# A minibinder against Caldimicrobium 8-oxo-dGTP diphosphatase

A phenylalanine on a helix of the target, 8-oxo-dGTP diphosphatase from Caldimicrobium, offers its ring to a 68-residue minibinder, with neighboring strands forming much of the remaining site. All structures and outcomes here are computed, and none has been measured.

Target sequence: MKKWTVVAGLIEKDGRILLVKRPKEKIDGGKWEFPGGKVEPGESLFSALKRELKEELGIEVLSAKPYLSTHGKAKDIEFELHLFRVESFLGEPKPLEAESSSFFTLDEALSLPLCEADEKLLKMLR

Starting binder: LSKEQIERIILILERLISEATAQIVENEMIIEDPNVSKSVKKYAKLMKGFYQEQKAYYKRQKDKLKAQ

That ring is target Phe46. Phe50, Glu53, Gln54 and Tyr57 gather around it from the binder's second helix, where all the edits below lie.

## 1. Gln54Tyr

Gln54Tyr is predicted to bind far worse than the starting design. Binder Gln54 rests against target Phe46 and hydrogen-bonds to the backbone of target Ala64. A bulky ring may be hard to accommodate in this design, but the mutant has no reliable pose to check that against.

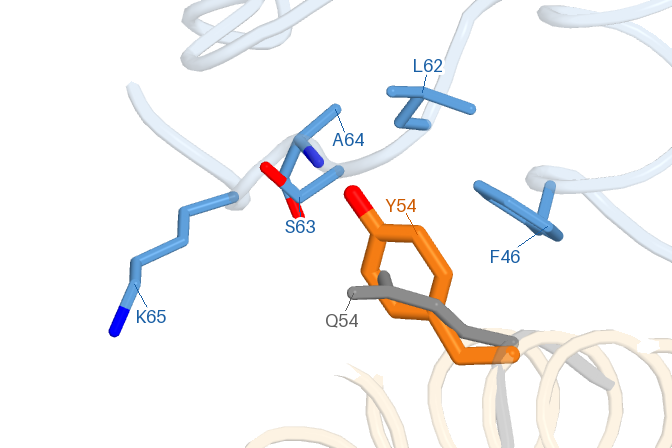
Gln54Tyr laid onto the earlier pose, with the old side chain gray, the new one orange, and target Phe46, Ser63 and Ala64 among the blue residues. These views use one predicted model apiece and draw its polar contacts as dashes; the text counts only contacts that most of the models share.

## 2. Tyr51Val

Tyr51Val is predicted to bind worse. Binder Tyr51 lies against target Pro66, a common pairing of aromatic and proline rings. Valine is shorter and less suited to a helix. Either could matter, though the mutant's placement is uncertain.

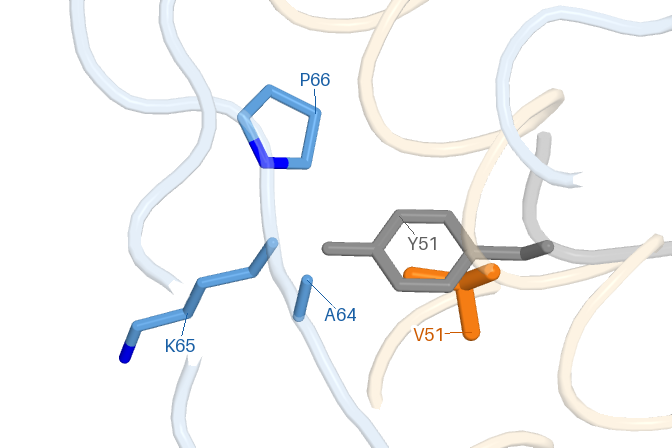
Tyr51Val beside target Ala64, Lys65 and Pro66.

## 3. Tyr58Leu

With Tyr58Leu, the design is predicted to bind far better and becomes the best design so far. The tyrosine's hydrogen bond to the backbone of target Leu62 gives way to leucine packing against that residue. Binder Leu46 also gains contact with target Leu45, and binder Gln54 with target Ser63, suggesting that the smaller side chain lets the helix settle more snugly.

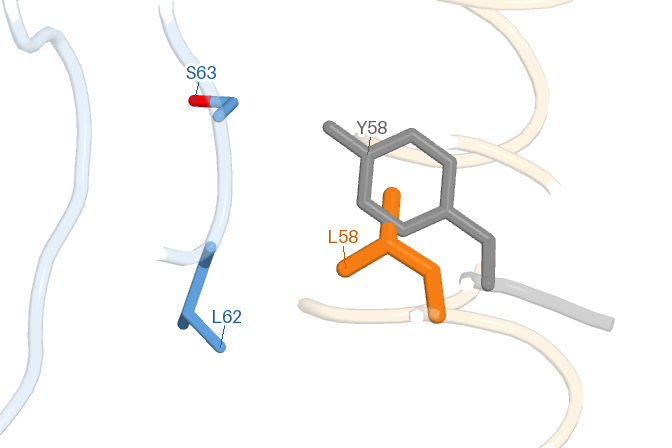
Tyr58Leu with target Leu62 and Ser63.

## 4. Gln54Tyr

Gln54Tyr, now alongside Leu58, is predicted to bind worse. Tyrosine keeps the contacts with target Phe46 and Ser63 but drops the hydrogen bond to Ala64. Binder Phe50 gains target Pro66, while binder Leu46 and Leu58 lose target Leu45 and Leu62, respectively. Here the losses appear to outweigh the gain.

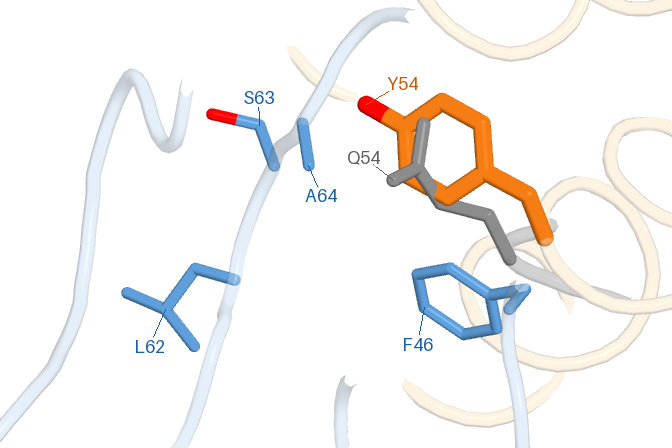
Gln54Tyr among target Phe46, Leu62, Ser63 and Ala64.

## 5. Tyr57Phe

The Tyr57Phe mutant is predicted to bind about as well as the best design so far. Removing the hydroxyl costs a hydrogen bond to target Glu60, but the ring stays against target Phe46 and Lys50 and also meets Glu60 and Leu62. Packing may therefore make up for the bond. Tyrosine is retained.

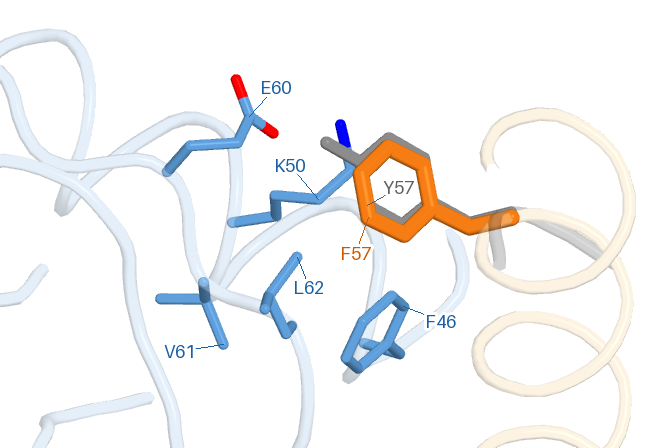
Tyr57Phe with target Phe46, Lys50, Glu60 and Leu62.

## 6. Gln54Met

Gln54Met is predicted to bind worse. Glutamine's contacts with target Phe46, Ser63 and Ala64 disappear, and the binder adopts another pose. Methionine, flexible and nonpolar, finds no lasting partner there.

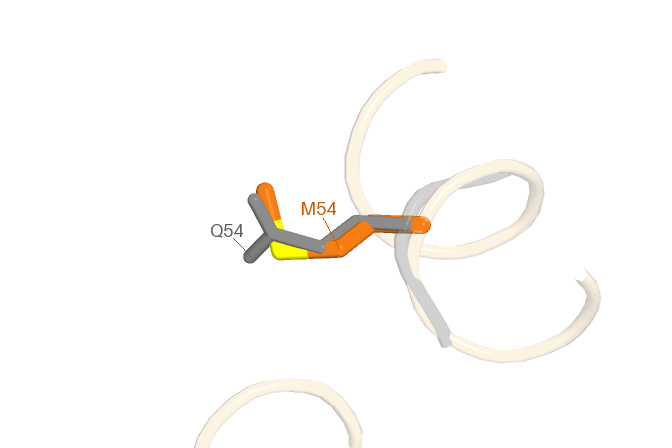
Gln54Met, with the old binder laid onto the new pose.

## 7. Phe50Leu

After Phe50Leu, the design is predicted to bind far worse. Binder Phe50 occupies a hydrophobic patch formed by target Leu45, Phe46, Ala64 and Phe84, whereas the mutant cannot be placed with confidence. Leucine is also hydrophobic, so the ring's size and flat shape probably matter.

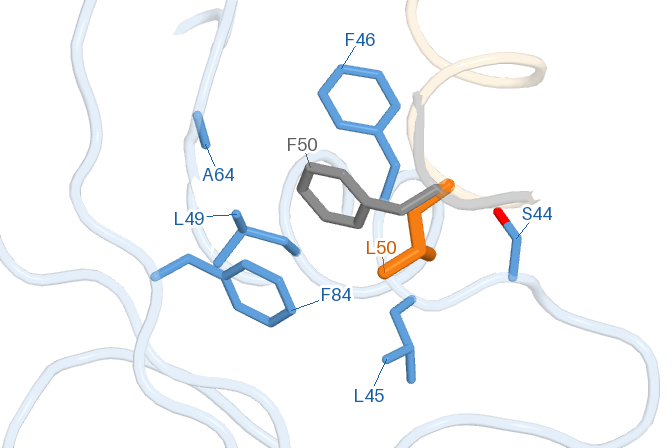
Phe50Leu laid onto the earlier pose, near target Leu45, Phe46, Ala64 and Phe84.

## 8. Gln61Arg

Gln61Arg is predicted to bind better, and it joins Leu58 in the best design so far. Glutamine makes no consistent contact here. The longer, positively charged arginine lies against target Glu60 and forms a salt bridge with it, a plausible source of the gain.

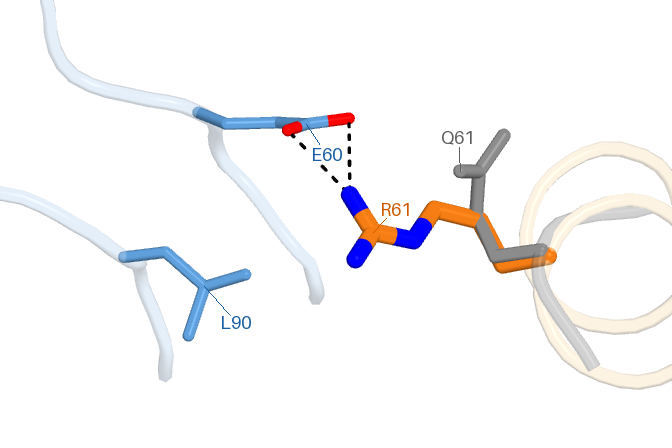
Gln61Arg with target Glu60 and Leu90.

## 9. Leu46Glu

Leu46Glu is predicted to bind far worse. Binder Leu46 covers target Leu45, a nonpolar neighbor that the charged glutamate fails to engage. Binder Arg60 also comes close to target Lys50, bringing two positive charges together. Both effects may contribute, despite new packing between binder Arg61 and target Leu62.

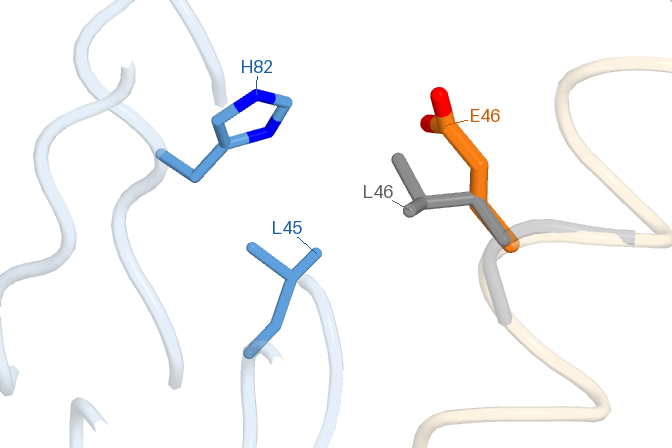
Leu46Glu near target Leu45 and His82.

## 10. Leu58Glu

The Leu58Glu mutant is predicted to bind far worse. Where leucine nestles against target Leu62, glutamate only grazes Leu62 and Ser63. A carboxylate prefers water or a polar partner, so it is probably a poor substitute at this hydrophobic contact.

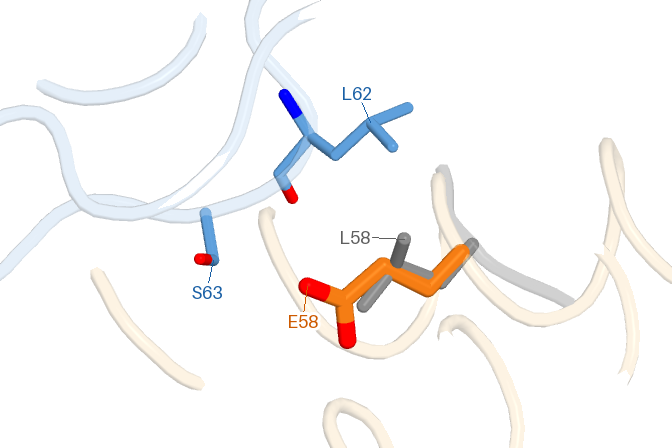
Leu58Glu beside target Leu62 and Ser63.

## 11. Glu53Leu

With Glu53Leu, the design is predicted to bind far worse. In the best design so far, binder Glu53 touches target Ser44 and Phe46 and hydrogen-bonds to Ser47. Leucine holds none of these contacts, and the pose changes. This polar spot at the start of a target helix may favor a negative charge, as helix N-termini often do.

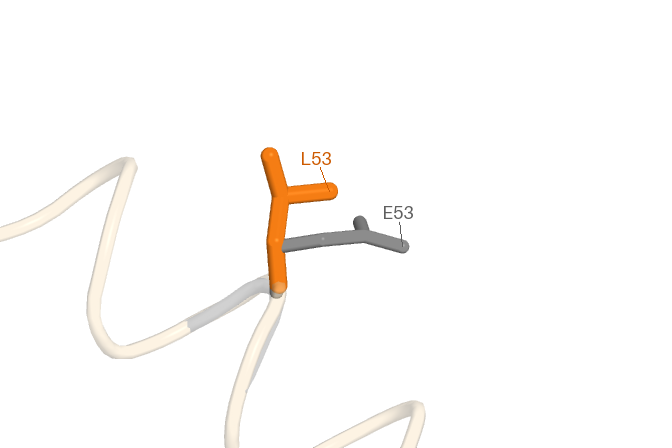
Glu53Leu, with the previous binder overlaid on the new pose.

## 12. Tyr51Arg

Tyr51Arg is predicted to bind far worse. The edit removes the ring lying against target Pro66, and no dependable pose emerges. Since neither short valine nor long arginine stands in for tyrosine, the aromatic face is probably what counts.

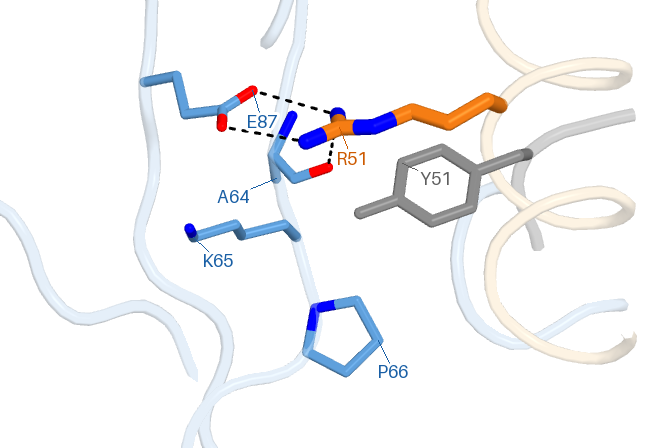
Tyr51Arg with target Ala64, Lys65, Pro66 and Glu87.

## 13. Glu53Ile

Glu53Ile is predicted to bind far worse. As with leucine, the binder shifts and this position loses target Ser44, Phe46 and Ser47. Two differently shaped hydrophobic residues giving the same result strengthens the case for a polar side chain.

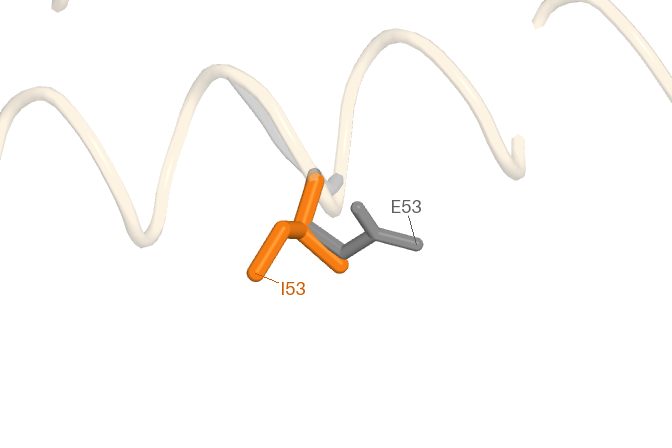
Glu53Ile, with the old binder superimposed on the new pose.

## 14. Tyr43Met

The Tyr43Met mutant is predicted to bind worse. Binder Tyr43, which meets target His82 in the starting design, by now only brushes target Pro66, and methionine has no regular partner. So small a change in contacts does not explain the result.

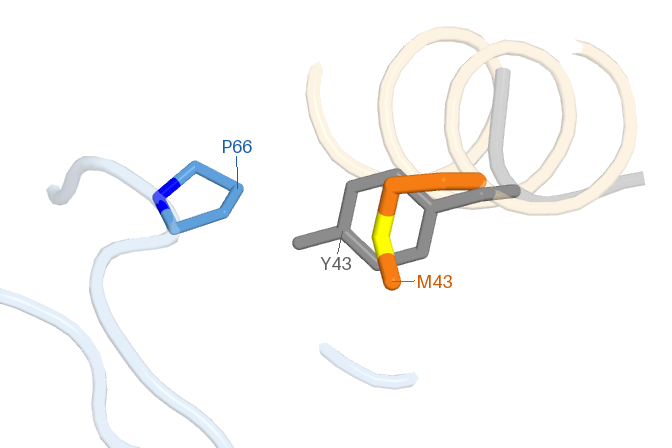
Tyr43Met near target Pro66.

## 15. Gln54Phe

Gln54Phe is predicted to bind worse. The binder takes a different pose, in which phenylalanine replaces none of glutamine's contacts with target Phe46, Ser63 and Ala64. An aromatic ring alone appears insufficient here.

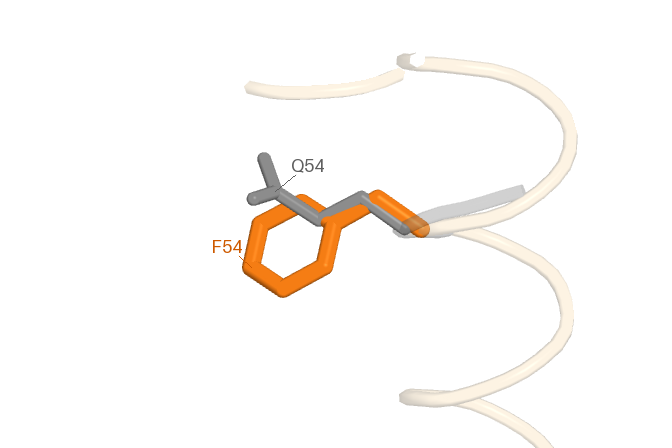
Gln54Phe, with the earlier binder laid onto the new pose.

## 16. Gln54Tyr

Gln54Tyr, with both Leu58 and Arg61 present, is predicted to bind far better and is kept. Tyrosine again lies against target Phe46 and Ser63 and gives up the Ala64 hydrogen bond. Elsewhere, binder Tyr43 regains target His82, binder Phe50 reaches target Pro66, and binder Tyr57 hydrogen-bonds to the backbone of target Val61. Binder Leu16, Leu46 and Tyr57 lose their packing against target Leu62, Leu45 and Glu60, respectively.

Only Arg61 distinguishes this sequence from mutant 4, so the edit's effect depends on its background. Tyr54 has the same partners in both, and those contacts cannot explain the reversal. Perhaps the arginine steadies a placement of the helix that suits tyrosine.

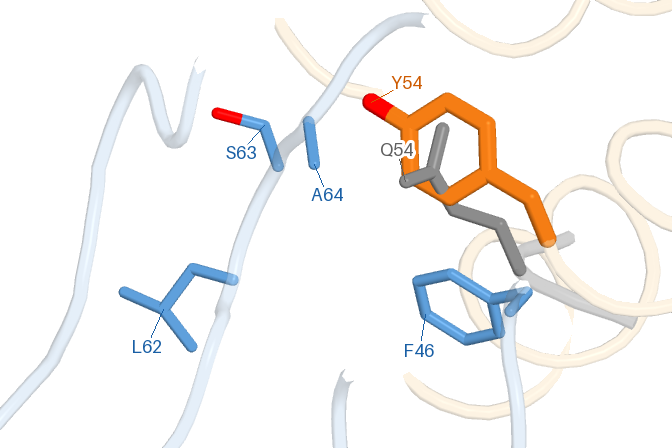
Gln54Tyr beside target Phe46, Leu62, Ser63 and Ala64.

## What this target wants from a binder

The best design overall is mutant 16, carrying Gln54Tyr/Tyr58Leu/Gln61Arg. It is predicted to bind far better than the start, with a confidently modelled interface.

Final binder: LSKEQIERIILILERLISEATAQIVENEMIIEDPNVSKSVKKYAKLMKGFYQEYKAYLKRRKDKLKAQ

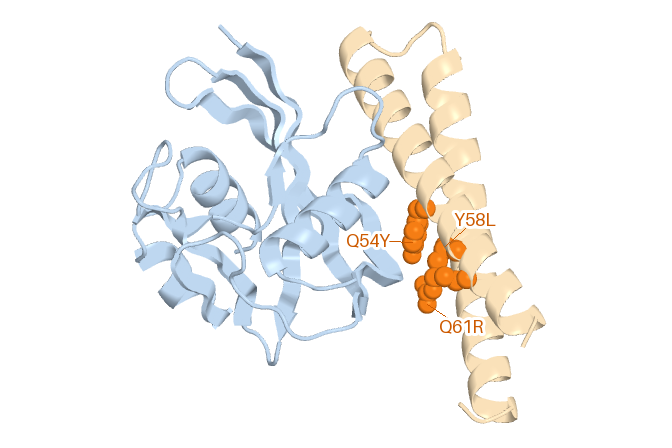
The final complex, with the target pale blue, the binder pale orange and the side chains that differ from the start as orange spheres.

The predictions favor a helix with an aromatic face. Binder Phe50 fills the patch around target Leu45, Phe46 and Phe84, while binder Tyr51 and Met47 cover target Pro66, and binder Tyr43 meets target His82. Binder position 57 accepts tyrosine or phenylalanine against target Phe46 and Lys50.

Around that core, the favored binder residues are glutamate at 53, leucine at 46 and 58, and arginine at 61. Their contacts can shift: neither leucine keeps a steady target contact in the final model, and Arg61 trades its salt bridge for packing and a backbone hydrogen bond with target Leu62. At binder position 54, tyrosine is favored once Leu58 and Arg61 are both present, and glutamine in the earlier backgrounds.

The predictions argue against swapping the binder's rings at 43, 50 or 51 for the nonaromatic residues tried, putting branched hydrophobic residues at 53, placing glutamate at 46 or 58, or using methionine or phenylalanine at 54.